# Sequence variants of a minibinder against a DUF5675 family protein

The starting design is an 89-residue minibinder that rests its third and fourth helices against a DUF5675 family protein from Maridesulfovibrio.

Target sequence: MKKLPPLDAFILRQPSTDQGTLGVLTIPEVNFKCFTIELPWLDNANGISCVPIGIYKLILRWSDHWKSYVYQFVRVPGRTAVQAHWGNVAGDKSKNFKSHSKGCVLLGSMVCQIWGQLAVGNSKNTFRKFLAATYGRDLLLEIREA

Starting design: SLNKDLKKIFSEFLKKLYEDKESEEKLIKKFSKKLAKKLGKDPDEVFEIAKERLKKIEEANGDIEPHRLEQVLWAALEDDFGDFDDFFD

Computed backbone of the complex, before any changes:
Amino acid sequence: MKKLPPLDAFILRQPSTDQGTLGVLTIPEVNFKCFTIELPWLDNANGISCVPIGIYKLILRWSDHWKSYVYQFVRVPGRTAVQAHWGNVAGDKSKNFKSHSKGCVLLGSMVCQIWGQLAVGNSKNTFRKFLAATYGRDLLLEIREA
Amino acid sequence: SLNKDLKKIFSEFLKKLYEDKESEEKLIKKFSKKLAKKLGKDPDEVFEIAKERLKKIEEANGDIEPHRLEQVLWAALEDDFGDFDDFFD
């Protein structure tokens, strides 16, 4: 059976803060939209920074860590194992903020606070809705700054 | 619980689908009848939606392993019929 081409997806980031980098993920073809949070931009430092702006291919791939299929970034210069999955917070740990991310994009349906920290909420349900919208198709994701 | 019942229904469907001993349409109809009963939905409506969603998954992915198909189908049908599991987040 012929595989469908990748979906075009977009993240429009807000400026980074020590508590994270908020954004909005859209996939126009399937009318999907949600909030995202990533780590602050810290010069693409592995495990510490969000990824650079640019265009990335993402594929739905099994993660032994998550015991689940999640979206994996295929190539990120200087990085490995960058994913899009569920989680709530992505703050700078060197400044005593919490993080569920080591560079991954975290999805949510709302912007909120958890532990007094900037967060996205309803994250695991939002990831399931994201998966429902994509049907597991590859993504071409463009990450831009507002 | 609803979650356990749905996991059993999905697991049985996928096992039989990959055994390849019955027609896919017949298996989707059996699956949809069981699913509709648990969700309180019209089984004919569930059948048409499940058939369409499975077709879309196969078109999107080509060959697909059972665990991946289960997760993607679960997500797609949950979006159509409401939250199968309310204890998330």
């Amino acid at each position: 059976m012929k595989k469908l081409p990748p979906l075009d997806a977009f993240i429009l980031r807000q400026p980074s803060t020590d508590q994270g980098t908020l954004g909005v993920l859209t996939i126009p073809e399937v009318n999907f939209k949600c909030f995202t949070i990533e780590l602050p931009w810290l010069d693409n430092a592995n495990g510490i920074s969000c990824v650079p702006i640019g265009i990335y291919k993402l594929i739905l791939r099994w993660s032994d860590h998550w015991k689940s299929y999640v979206y994996q970034f295929v190539r990120v210069p200087g990085r490995t194992a960058v994913q899009a999955h569920w989680g709530n917070v992505a703050g700078d740990k060197s400044k005593n903020f919490k993080s569920h991310s080591k560079g991954c994009v975290l999805l949510g349906s709302m912007v909120c606070q958890i532990w007094g920290q900037l967060a996205v909420g309803n994250s695991k349900n939002t990831f399931r809705k994201f998966l429902a919208a994509t049907y597991g198709r590859d993504l071409l994701l463009e990450i831009r700054e507002a | 619980s609803l979650n356990k019942d749905l996991k059993k229904i999905f697991s049985e469907f996928l096992k039989k689908l990959y055994e390849d001993k019955e027609s896919e349409e017949k298996l989707i109809k059996k699956f949809s009848k069981k699913l509709a009963k648990k969700l309180g939905k019209d089984p004919d409506e569930v059948f048409e939606i499940a058939k369409e969603r499975l077709k879309k998954i196969e078109e999107a992915n080509g060959d697909i392993e059972p665990h991946r198909l289960e997760q993607v189908l679960w997500a797609a049908l949950e979006d159509d019929f409401g939250d199968f599991d309310d204890f998330f987040d």

Binder helix 3 gathers around target Y135, while helix 4 spans target strand residues L60, S68 and Y69 and the helix bearing R128, L131 and A132. The binder's acidic tail also reaches target R128.

All structures and outcomes here are computed, and none is measured. Each variant is compared with the parent sequence, the best design up to that point.

## 1. R53P/E78D

Binder R53 lies against target Y135, and binder E78 forms a salt bridge with target R128. The pair of mutations is predicted to be deleterious and is dropped. The variant cannot be placed reliably on the target. Proline may disrupt helix 3, and the shorter aspartate may reach its partner less easily.

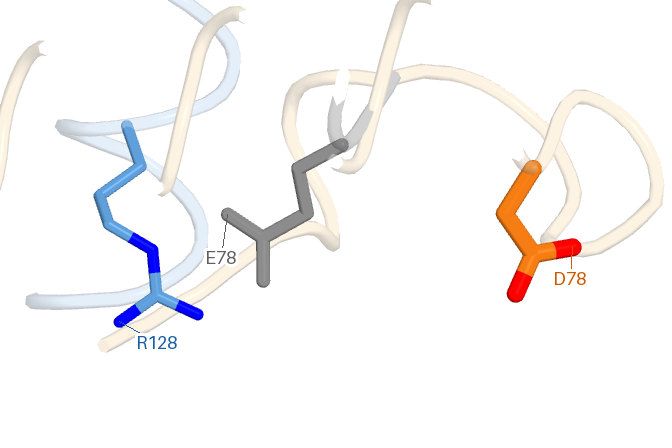
E78D near target R128, overlaid on the earlier design's pose, with the old side chain gray, the new one orange and the target blue. In every panel, a dashed line is a polar contact in that particular model; the text goes by what most predictions agree on, which may be fewer bonds.

## 2. R68K/F88N

Binder R68 touches target L60 and Y69 and hydrogen-bonds to the G136 backbone, while binder F88 rests on target R128. Predicted affinity rises sharply, and this becomes the parent sequence. K68 keeps the packing but bonds to the target L60 backbone instead, and N88 has no steady partner. Lysine may fit this site better, though the two effects are not separated here.

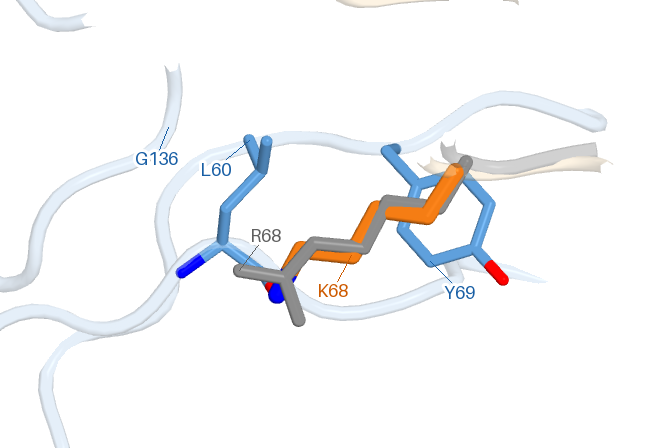
R68K with target L60, Y69 and G136.

## 3. E78T/D85G

Binder E78 and D85 both form salt bridges with target R128. Together the mutations are expected to help, and both are kept. T78 lies against that arginine and G85 only grazes it. Binder D86 now pairs with target K124, and binder H67 meets target W62 and Y69. Glycine may let the tail settle more favorably.

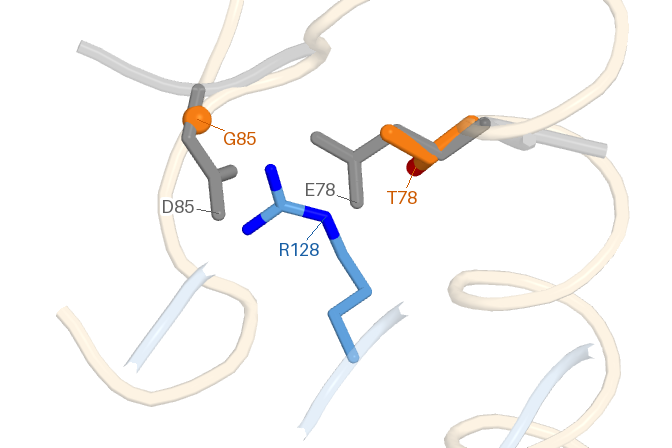
E78T/D85G beside target R128.

## 4. A60L/A76Q

Binder A60 touches target R137 and shares a backbone hydrogen bond with target L4; binder A76 skims target A132 and Y135. The result is a large predicted loss, so the parent sequence stays. The leucine contacts target L4, Y135 and R137, and the glutamine bonds to the target A132 backbone. Binder E59 loses its backbone bond to target L4, suggesting that added bulk displaces neighboring contacts.

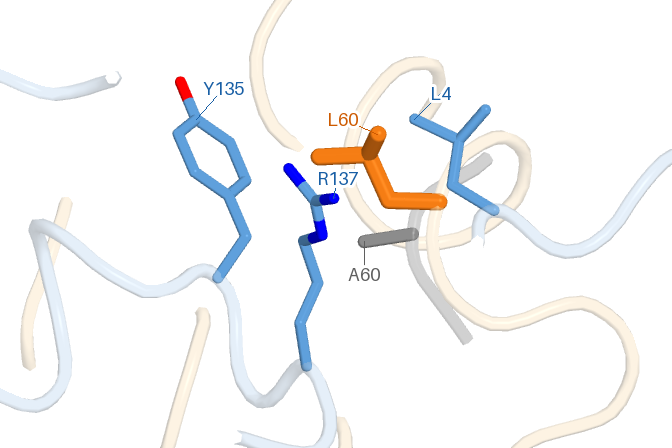
A60L among target L4, Y135 and R137.

## 5. E65I

Binder E65, in the loop before helix 4, hydrogen-bonds to target Y69. Predicted affinity falls steeply, and the mutation is discarded. Isoleucine finds no lasting contact, and binder E59 and K68 lose their bonds to the target backbone. The glutamate probably helps position this part of the binder.

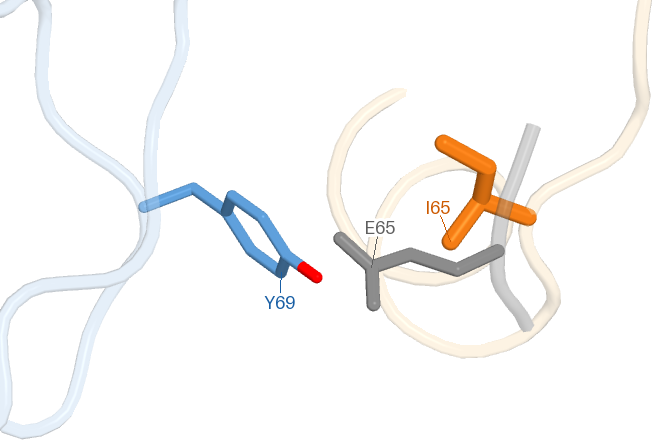
E65I near target Y69.

## 6. L14I/T78E

Binder L14, in helix 1, has no steady contact with the target, while binder T78 touches target R128. This variant is predicted to be beneficial and is carried forward. I14 remains off the interface, and E78 regains its salt bridge to the arginine. Charge pairing is the likelier cause, although an effect of I14 on the fold is possible.

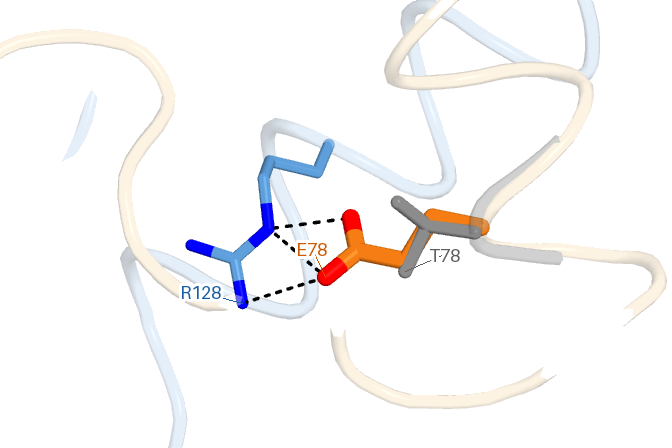
T78E beside target R128.

## 7. N61G/H67I

Binder N61 hydrogen-bonds to the target Y135 backbone, and binder H67 sits against target W62 and Y69. The mutations are expected to hurt considerably, and neither is kept. Glycine gives up the bond, and isoleucine retains only target Y69. Either loss could matter, as could glycine's tendency to loosen a helix.

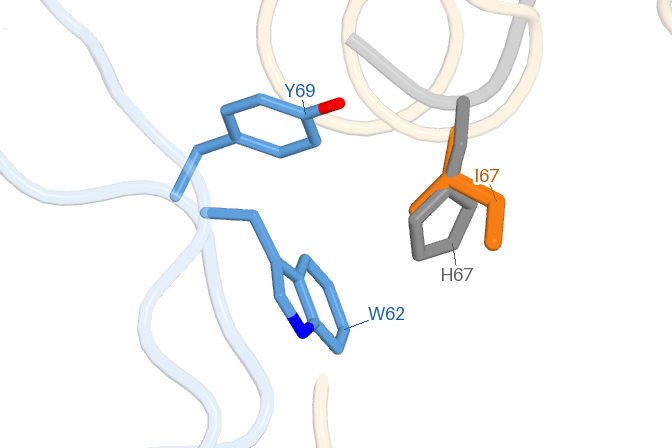
H67I with target W62 and Y69.

## 8. E58R

Binder E58, in helix 3, only brushes target M1. A predicted gain brings arginine into the parent sequence. R58 lies against that methionine, and binder E59 recovers its backbone bond with target L4. The longer side chain may help hold the target's N-terminal segment in place.

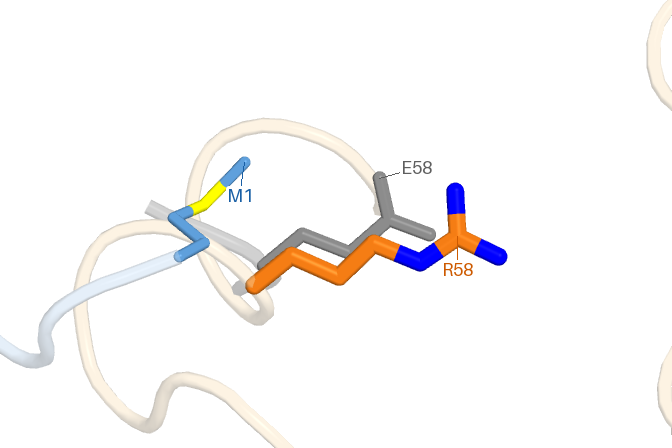
E58R next to target M1.

## 9. K68R/N88M

Binder K68 bonds to the target L60 backbone, and binder N88 by now touches target S68. Predicted affinity falls, leaving the parent sequence unchanged. R68 bonds to the backbones of target L60 and G136, and M88 contacts target K67 and S68. These added contacts do not explain the loss, but the result agrees with variant 2 in favoring the lysine and asparagine combination.

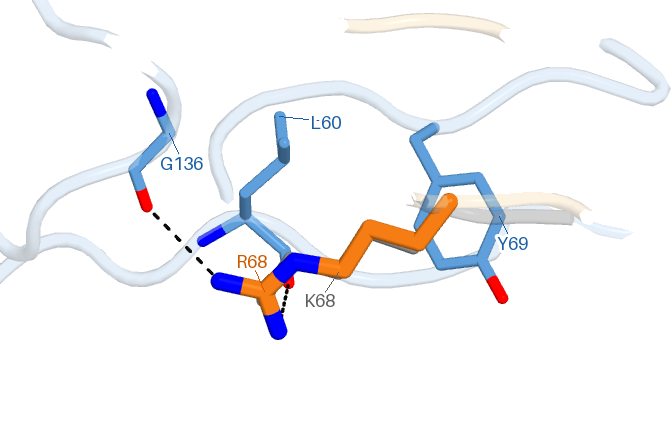
K68R with target L60, Y69 and G136.

## 10. K56L/V72F

Binder K56 and V72 both lean on target Y135. The combination is predicted to be strongly deleterious and is set aside. L56 keeps its contact, while F72 spreads across target L60, L131, Y135 and G136. Binder Q71 and A75 lose target L131, and binder K68 loses its hydrogen bond, so the ring may be wedging helix 4 away.

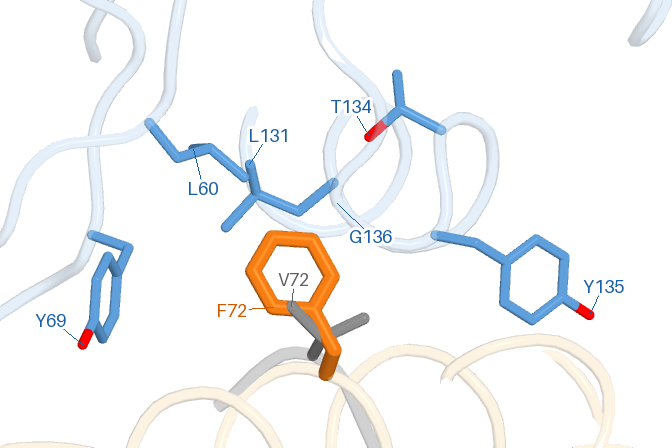
V72F among target L60, Y69, L131, Y135 and G136.

## 11. H67K/V72N

Binder H67 contacts target W62 and Y69, and binder V72 contacts target Y135. A large predicted loss follows, and both mutations are dropped. The lysine still touches both aromatic rings, but N72 trades its packing for a bond to the target G136 backbone. That bond probably fails to repay the cost of placing a polar group in a hydrophobic site.

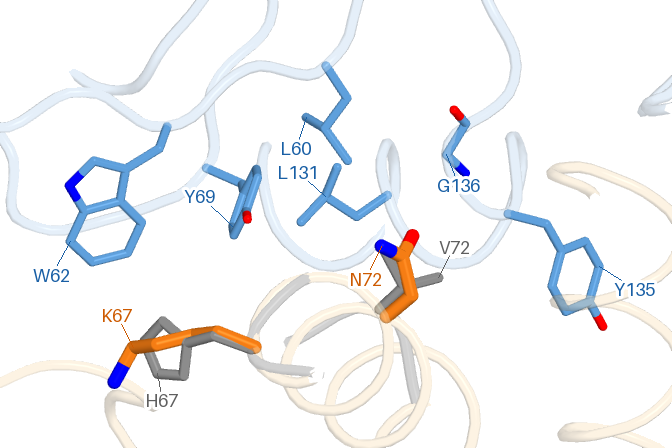
H67K/V72N with target L60, W62, Y69, L131, Y135 and G136.

## 12. H67Y/E78W

Binder H67 rests on target W62 and Y69, while binder E78 pairs with target R128. The variant is expected to hurt and is not retained. Y67 keeps the histidine's partners, and W78 lies across target N125, R128 and K129. Salt bridges from binder positions 78, 79 and 83 disappear, suggesting that aromatic packing is a poor substitute on this basic patch.

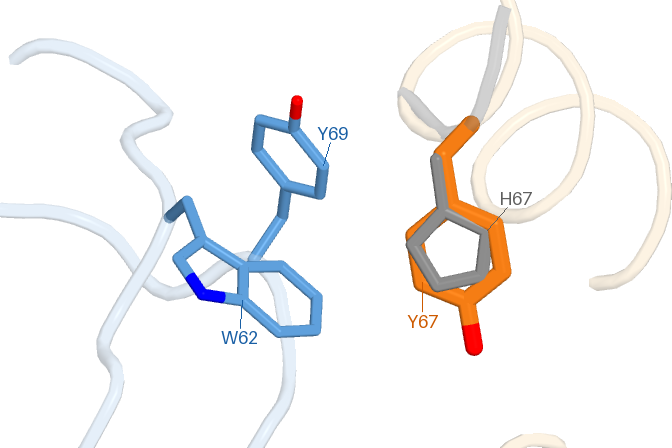
H67Y beside target W62 and Y69.

## 13. E59K/G62S

Binder E59 shares a backbone bond with target L4, and binder G62 lightly touches target M1 and K3. Predicted affinity drops sharply, so the parent sequence stands. K59 keeps the bond and adds packing on the same leucine, while S62 grazes target K3. The contacts offer little explanation; repulsion from target K2 and K3, or strain in a loop that needs glycine, may contribute.

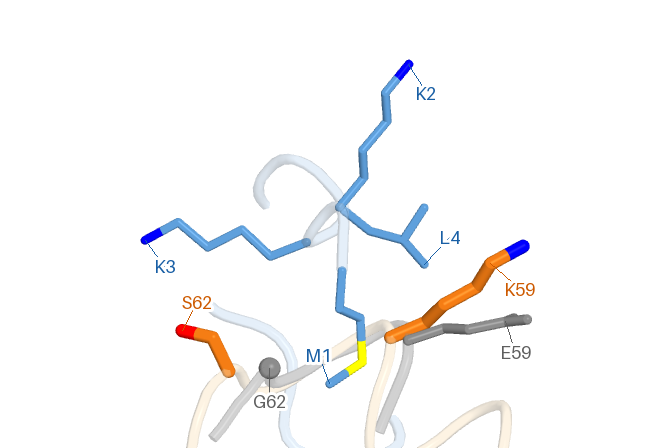
E59K/G62S along target M1, K2, K3 and L4.

## 14. K56M/Q71F

Binder K56 touches target Y135. Binder Q71 hydrogen-bonds to target S68 and the Y69 backbone and also contacts L131. The change is predicted to be roughly neutral and is not adopted. M56 keeps its partner, and F71 lies on target Y69 and L131 without the hydrogen bonds. Aromatic packing and new bonds from binder H67 and K68 to target Y69 may compensate.

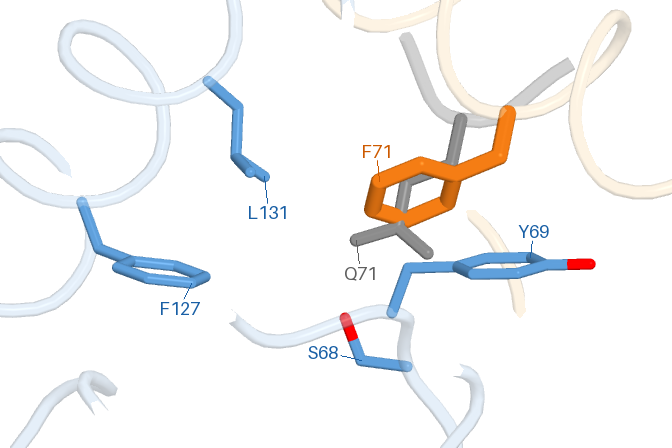
Q71F with target S68, Y69, F127 and L131.

## 15. V72L/D79T

Binder V72 touches target Y135, while binder D79 pairs with target K129 and rests on A132. Predicted affinity rises, and both mutations join the parent sequence. L72 extends its contacts to target L60 and G136, T79 gives up the salt bridge, and binder R53 gains a hydrogen bond to target Y135. Leucine plausibly fills the hydrophobic site without the crowding inferred for phenylalanine, though its effect is not isolated.

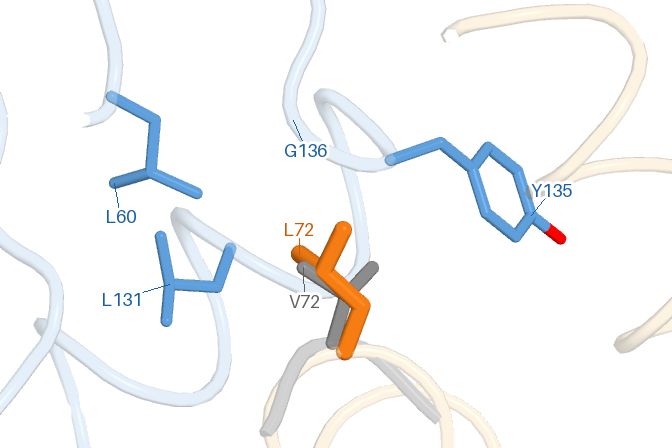
V72L among target L60, L131, Y135 and G136.

## 16. R53F/K68E

Binder R53 hydrogen-bonds to target Y135, and binder K68 to the target L60 backbone. The outcome is a predicted loss, and neither mutation is kept. Both new residues preserve the packing but lose those bonds, and E68 forms a salt bridge with target K2. The new pairing may be worth less than the bonds given up.

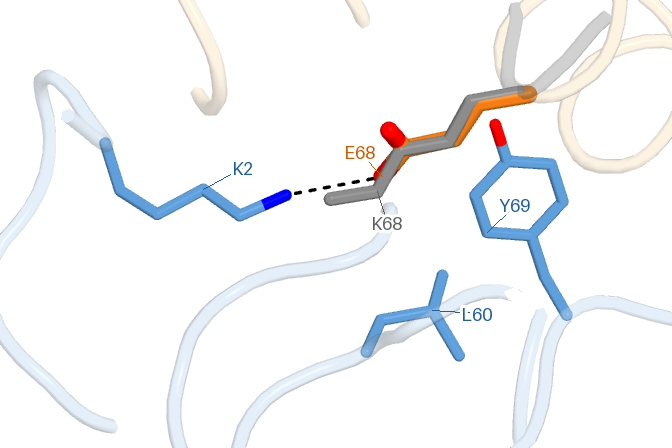
K68E with target K2, L60 and Y69.

## The preferred design and the target's requirements

Variant 15 ranks highest, with a large predicted gain over the starting design. It carries L14I/E58R/R68K/V72L/D79T/D85G/F88N.

Final design: SLNKDLKKIFSEFIKKLYEDKESEEKLIKKFSKKLAKKLGKDPDEVFEIAKERLKKIREANGDIEPHKLEQLLWAALETDFGDFGDFND

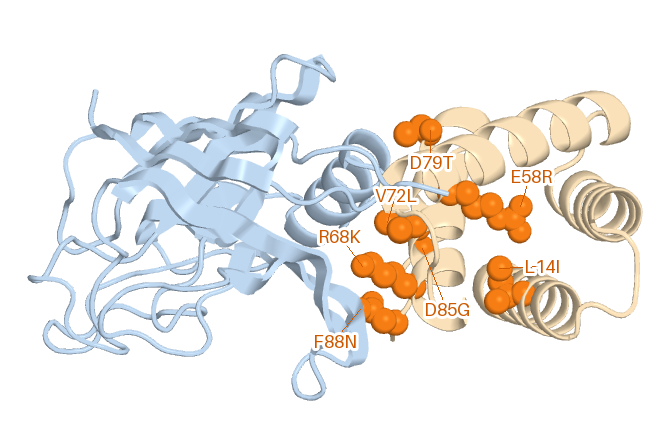
The final complex, with the target pale blue, the binder pale orange and side chains that differ from the start shown as orange spheres.

The predictions favor a binder that surrounds target Y135 with its own R53, K56, I57, A60 and N61, and places a medium-sized aliphatic side chain, preferably leucine, at position 72. Facing the target strands, they favor binder E65, H67 and K68, which supply hydrogen bonding and packing, while position 71 appears to tolerate glutamine or an aromatic ring. The basic patch at target K124 and R128 suits acidic binder residues at 78, 83 and 86. Near the target's N-terminus, arginine is preferred to glutamate at binder position 58.

The predictions argue against proline in binder helix 3, added bulk at 60 and 76, isoleucine at 65, an aromatic or polar residue at 72, and changes around E59, N61 and G62. Only the effects at 58 and 65 come from single mutations; the other preferences are inferred from paired mutations and modelled contacts.